The target is an AB hydrolase-1 domain-containing protein from Candidatus Roizmanbacteria.

Target sequence: MDIKFKEVNGVKIAYKDVGNGQPLFCLPPYPSSSTAFVPCIKYSIRRKAKIRFIALDLPGFGGYSSLPKDNFTLEEFIKTIEDFILSFKF

Starting nanobody (VHH) binder, numbered sequentially: EVQLLESGGGLVQAGDSLRLSCAASGRTSSIYIMGWFRQAPGKEREFVAAIFWKTGRAYYADSVKGRFTISRDNAKNTVYLQMNSLKPEDTAIYYCAALVNKMVFSIWREESYDYWGQGTQVTVSS

Computed backbone of the complex, before any changes:
């Protein structure tokens, strides 16, 4: 699966955007990454499901999502995830 | 469990405003997103607006953007829908819904929402 990047609030967010159809956001539980959803996504595609999976790596996790500064707060973390979600138009 | 109670519906004329309220009770700490949906006669329920419970960040359907505002009162565990410049096509039963913490969801789809109010009727006459 190809890794895509989107910059949100100065944070580079890595994510997978796979499939066509109804969009679903996949938030990996700490400390895992979007890779945790790959088996489910592959199964869904083999079954020809009409689902678009948007699976992100949380800021500073998954090896590809970055932190923009040393003092990144919990509030900034939460807002960045929310802004990432809100950046998609359906 | 979460219980939701809507209020504020009624009959108004085109161009009028209404404010809907949705009081949440029970295990409200589990709520991630609050949403408003509406169902017009003979149509499927459709997304109207959503608000992130913790931060108050909001998203709107294109058909209501600029006219409707969703907001939250932290002290009252209540979500509001301010509906301005109402049109006859806004006539529907309006439902409040809560999406609790989960890993996979869509903020725009009713299937992601776990708890629902009974609905409040809004009728806009021309």
């Amino acid at each position: 699966m190809d890794i895509k990047f989107k910059e949100v609030n100065g944070v580079k967010i890595a994510y997978k955007d796979v499939g066509n159809g109804q969009p679903l956001f996949c938030l990996p539980p700490y400390p895992s990454s979007s890779t945790a959803f790959v088996p489910c996504i592959k199964y869904s595609i083999r079954r020809k499901a009409k689902i678009r999976f948007i699976a992100l790596d949380l800021p500073g996790f998954g090896g590809y999502s970055s932190l923009p500064k040393d003092n990144f707060t919990l509030e900034e973390f939460i807002k960045t995830i929310e802004d990432f979600i809100l950046s998609f138009k359906f | 469990e979460v219980q939701l109670l809507e209020s504020g519906g009624g009959l108004v004329q085109a161009g009028d405003s209404l404010r809907l309220s949705c009081a949440a009770s029970g295990r409200t700490s589990s709520i991630y997103i609050m949403g408003w949906f509406r169902q017009a006669p003979g149509k499927e329920r459709e997304f109207v607006a959503a608000i992130f419970w913790k931060t108050g960040r909001a998203y709107y359907a294109d058909s209501v953007k600029g006219r409707f505002t969703i907001s939250r009162d932290n002290a009252k565990n209540t979500v509001y829908l301010q509906m301005n410049s109402l049109k006859p096509e806004d006539t529907a039963i309006y439902y409040c819904a809560a999406l609790v913490n989960k890993m996979v969801f869509s903020i725009w789809r009713e299937e992601s929402y776990d708890y629902w109010g009974q609905g409040t009727q809004v009728t806009v006459s021309s």

All structures and effects described here are model predictions, untested by experiment.

## Variant S106Y

True or false: compared with the starting binder, S106Y in CDR3 changes binding very little.

False; predicted binding improves. Serine hydrogen-bonds to the backbone of target P23, whereas tyrosine lies against Q22, P23 and L24. Binder W108 also gains a hydrogen bond and packing with target Q22. The broader contact probably outweighs the lost bond. This variant becomes the parent sequence, the best so far and the basis for the next mutation.

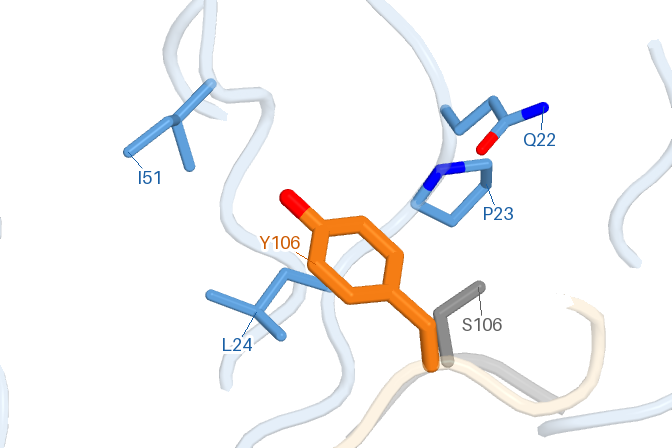
S106Y near target Q22, P23 and L24, with the old side chain gray, the new one orange and target residues blue. Each close-up shows one of several predicted models, with close polar atoms joined by dashes; a bond that most other predictions lack is treated as absent in the text.

## Variant F52I

Suppose you introduce F52I in CDR2. What happens to binding?

Predicted binding decreases sharply. Phenylalanine rests on E82, I85 and L86 of a target helix, but with isoleucine no reliable complex emerges. Hydrophobicity alone seems insufficient: a shorter, branched side chain may not cover the same surface. F52 stays.

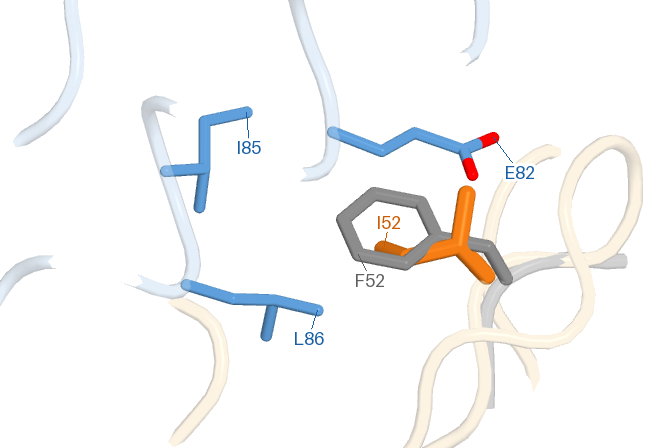
F52I overlaid on the parent's pose, near target E82, I85 and L86.

## Variant M103F

Is M103F in CDR3 a good or bad idea for binding?

A bad idea; predicted binding drops steeply. Methionine touches target P29 and forms a backbone-to-backbone hydrogen bond with L27. The variant has no dependable binding mode, perhaps because a rigid ring cannot fit where a flexible chain does. M103 stays.

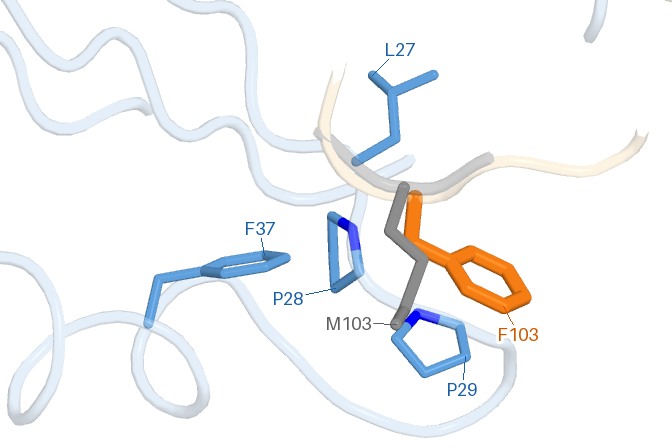
M103F beside target L27, P29 and F37.

## Variant Y106F

Judge the Y106F variant: does binding to the target drop?

Yes, it is predicted to drop. Phenylalanine touches the same target residues as tyrosine, Q22, P23 and L24, so the contacts do not explain the loss. The hydroxyl may suit this partly polar spot. Tyrosine is kept.

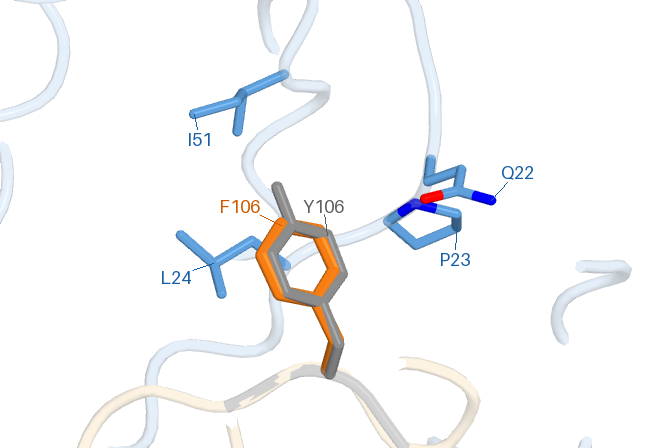
Y106F beside target Q22, P23 and L24.

## Variant F105W

What is F105W in CDR3 likely to do to binding?

The prediction is that it greatly diminishes it. F105 pairs its backbone with F25 in a target strand, while its ring contacts F25, L27 and I85. Tryptophan leaves the binder without a convincing placement, possibly because it is too bulky for this site between strand and helix. F105 stays.

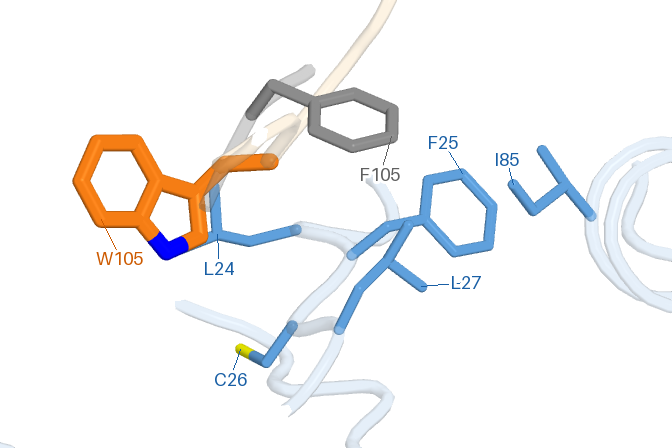
F105W overlaid on the parent's pose, near target F25, L27 and I85.

## Variant F105E

Does the F105E variant lose affinity for the target?

Yes, much of the predicted affinity is lost, and no reliable complex forms. Glutamate would put a charge among nonpolar target residues F25, L27 and I85. Together with tryptophan, this suggests that the site needs both hydrophobicity and the right size. The parent sequence is unchanged.

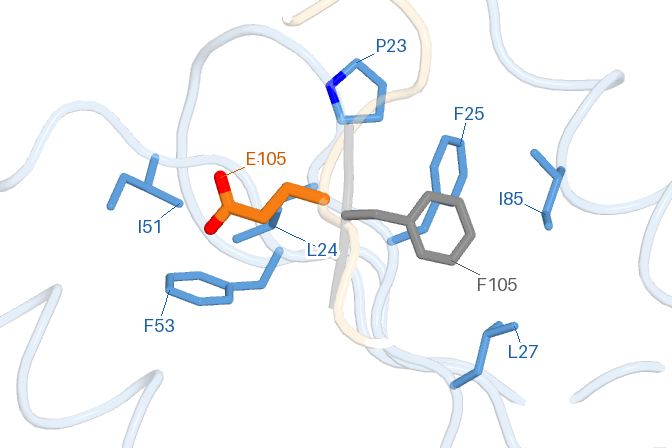
F105E overlaid on the parent's pose, near target F25, L27 and I85.

## Variant K54R

True or false: compared with the parent sequence, K54R in CDR2 changes binding very little.

False; modelled binding improves. Lysine has no consistent target contact, whereas arginine forms a salt bridge with E75 and leans on I78 in the target helix. Both residues are positive, so arginine's longer reach and broad guanidinium group probably make the difference. K54R joins the parent sequence.

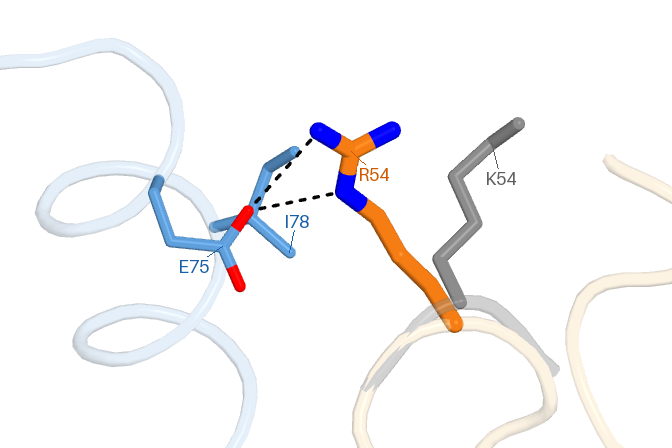
K54R beside target E75 and I78.

## Variant I107M

Suppose you introduce I107M in CDR3. What happens to binding?

Predicted binding stays about level. Isoleucine touches target I85, and methionine touches neighboring L86 instead. Trading one hydrophobic contact for another appears to be an even exchange. The parent sequence keeps I107.

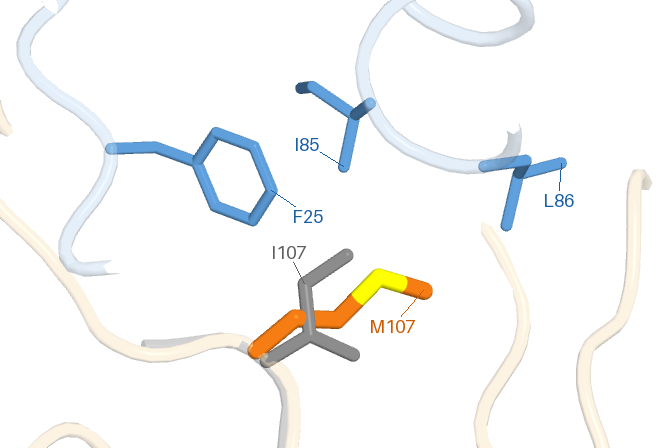
I107M beside target F25, I85 and L86.

## Variant T55K

Is T55K in CDR2 a good or bad idea for binding?

A bad idea; computed binding falls dramatically. Threonine sits against target E82 and hydrogen-bonds to it. Lysine might seem a natural partner for glutamate, yet the variant finds no dependable binding mode. Its long chain may be unable to reproduce that close fit. T55 stays.

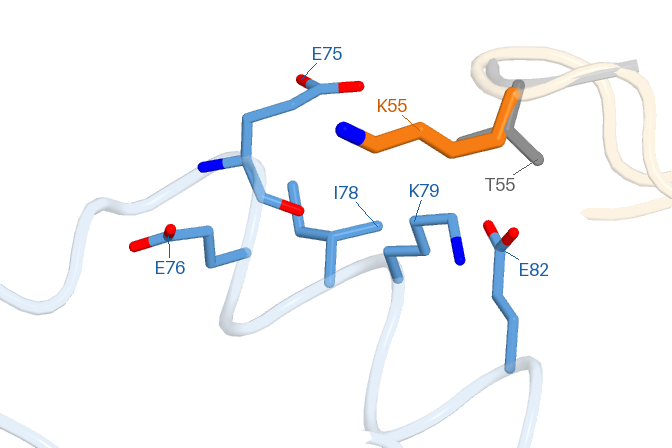
T55K overlaid on the parent's pose, near target I78, K79 and E82.

## Variant F52N

Judge the F52N variant: does binding to the target drop?

Yes, predicted binding drops a long way, with no convincing placement on the target. Small, polar asparagine is presumably a poor substitute for a ring that covers target I85, L86 and part of E82. F52 stays.

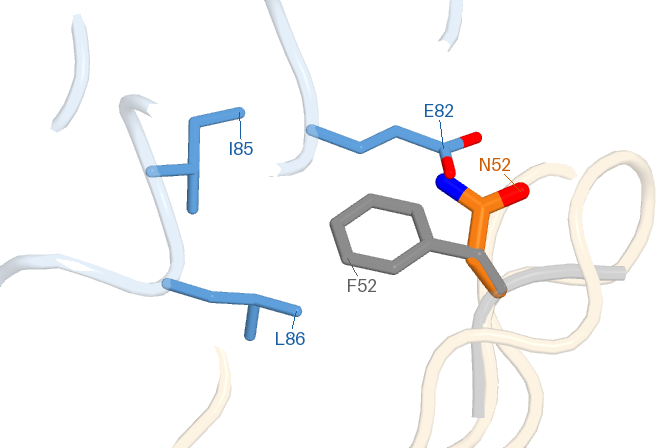
F52N overlaid on the parent's pose, near target E82, I85 and L86.

## Variant Y106A

What is Y106A likely to do to binding?

It is expected to diminish it. Alanine keeps contact with target L24 but loses Q22 and P23. Reaching that loop probably helps, although phenylalanine's result shows that reach alone does not account for tyrosine's advantage. Y106 remains.

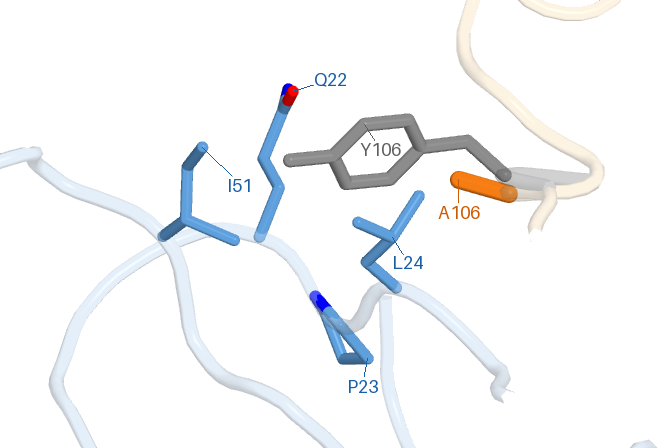
Y106A beside target Q22, P23 and L24.

## Variant V104M

Does the V104M variant, in CDR3, lose affinity for the target?

No, it gains predicted affinity. Valine contacts target strand residues L24 and C26 and helix residue F37. Methionine keeps all three and also reaches target F53, so its longer, flexible chain probably fills this hydrophobic pocket more completely. V104M joins the parent sequence.

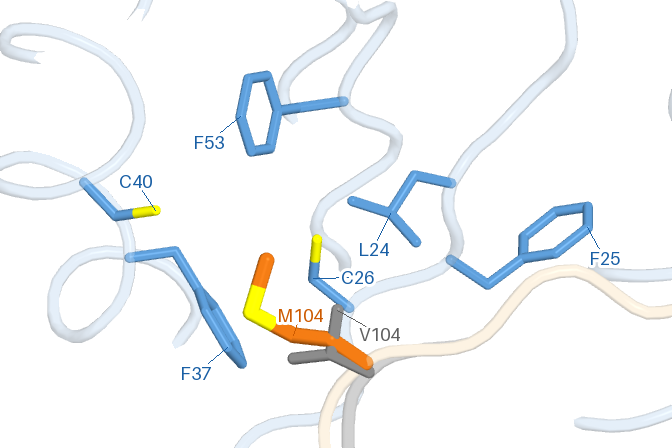
V104M among target L24, C26, F37 and F53.

## Variant F52D

True or false: compared with the parent sequence, F52D changes binding very little.

False; predicted binding deteriorates severely, and no reliable complex emerges. Aspartate removes the ring from target I85 and L86 and would bring a negative charge near E82. Repulsion may contribute, but neutral replacements also fare badly, so lost packing is the likelier shared cause. F52 stays.

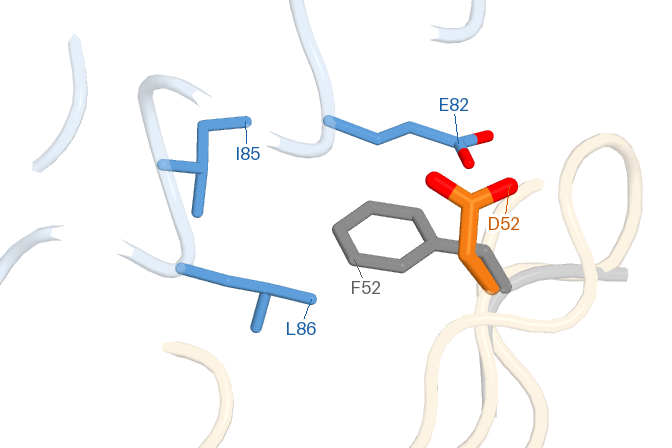
F52D overlaid on the parent's pose, near target E82, I85 and L86.

## Variant W108V

Suppose you introduce W108V in CDR3. What happens to binding?

Predicted binding increases. Tryptophan touches target Q22, P23 and F90, while valine retains only Q22 and F90. Binder Y32 also loses its contact with target L27. These losses do not explain the gain, though a compact side chain may sit more easily between the target's loop residues. W108V joins the parent sequence.

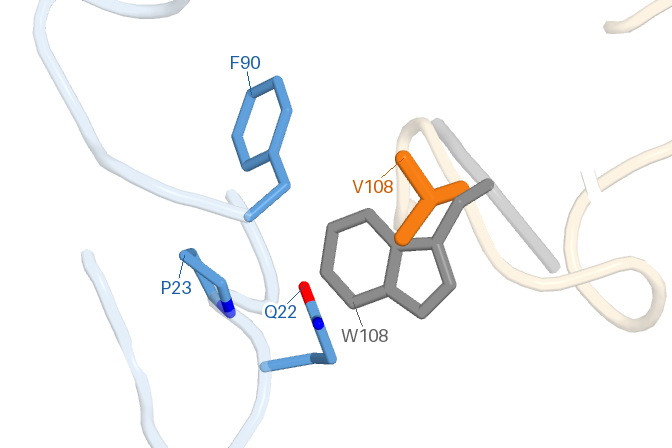
W108V beside target Q22, P23 and F90.

## Variant Y59F

Is Y59F, at the edge of CDR2, a good or bad idea for binding?

Neither, really; predicted binding holds steady. Both rings rest against target L86 and F90, suggesting that the hydroxyl contributes little here. The parent sequence keeps Y59.

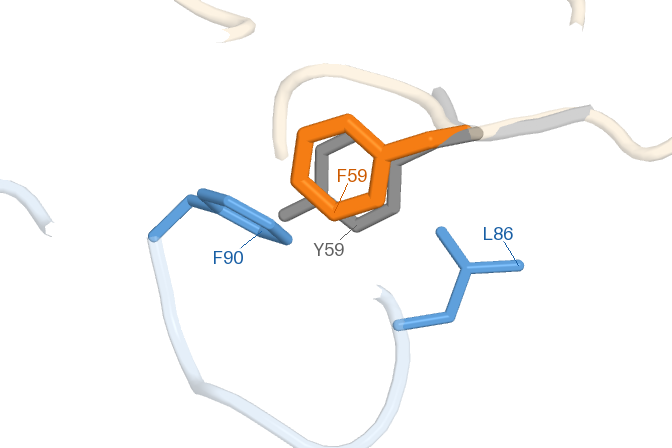
Y59F beside target L86 and F90.

## Variant F52L

Judge the F52L variant: does binding to the target drop?

Yes, modelled binding drops, though less than with isoleucine, asparagine or aspartate. Leucine preserves contact with target E82 and L86 but misses I85. Branching farther from the backbone than isoleucine, it may mimic phenylalanine better while still covering too little. F52 stays.

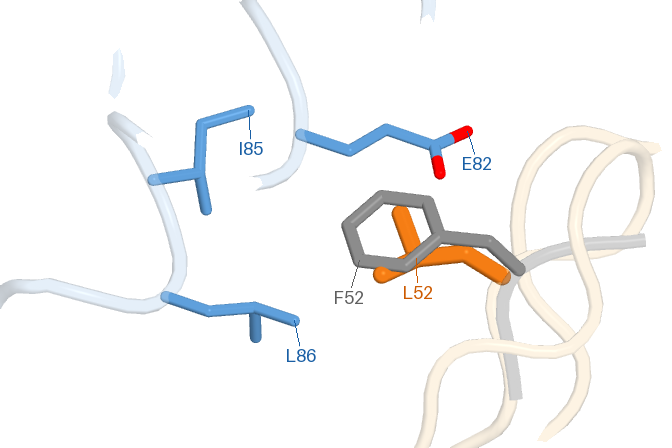
F52L beside target E82, I85 and L86.

## Variant R109N

What is R109N in CDR3 likely to do to binding?

Next to nothing, according to the prediction. Arginine lies against target Q22, whereas asparagine only grazes it, so this contact seems to carry little weight. The parent sequence keeps R109.

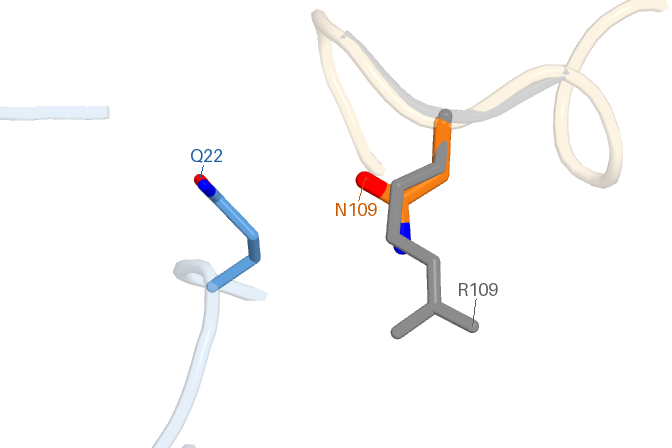
R109N beside target Q22.

## Variant F52K

Does the F52K variant lose affinity for the target?

Yes, predicted affinity falls sharply, leaving no dependable binding mode. Lysine could in principle pair with target E82, but its slender, charged chain probably cannot replace a ring over I85 and L86. F52 stays.

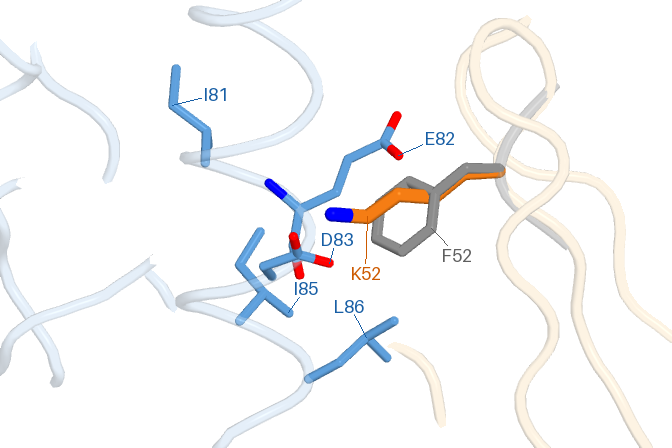
F52K overlaid on the parent's pose, near target E82, I85 and L86.

## The resulting design

The best design carries K54R/V104M/S106Y/W108V. It is predicted to bind far better than the starting nanobody, and its interface is modelled with confidence.

Final sequence: EVQLLESGGGLVQAGDSLRLSCAASGRTSSIYIMGWFRQAPGKEREFVAAIFWRTGRAYYADSVKGRFTISRDNAKNTVYLQMNSLKPEDTAIYYCAALVNKMMFYIVREESYDYWGQGTQVTVSS

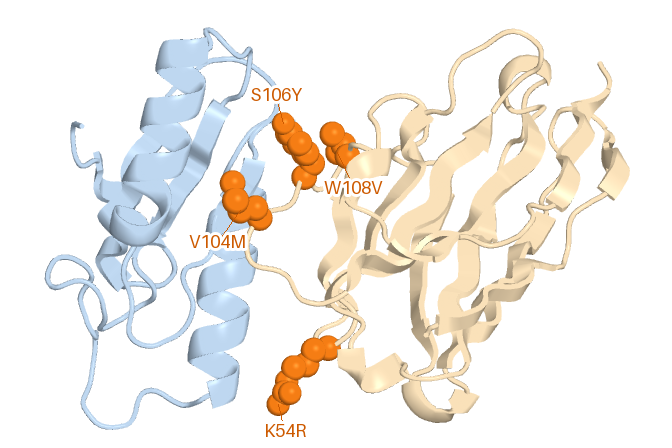
The whole final complex, with the target pale blue, the binder pale orange and side chains that differ from the start as orange spheres.

## What this target wants

The predictions favor a CDR3 that pairs its backbone with target F25 and L27 and supplies well-fitted hydrophobic side chains. On the binder, that means flexible methionine at 103, another at 104 reaching target F53, and phenylalanine at 105. Tyrosine is preferred at 106, against target Q22, P23 and L24, and valine outperforms tryptophan at 108.

Along the target helix, the predictions favor phenylalanine at binder position 52 over I85 and L86, arginine at 54 for E75, and threonine at 55 for E82. Binder R57 forms a salt bridge with target D83, though it lies near the like-charged K79 and is never varied. Binder positions 59, 107 and 109 each tolerate the one alternative tried.

The predictions argue against replacing binder F52 with aliphatic, polar or charged residues, putting phenylalanine at 103, using tryptophan or glutamate at 105, and choosing lysine at 55 simply because a target glutamate is nearby.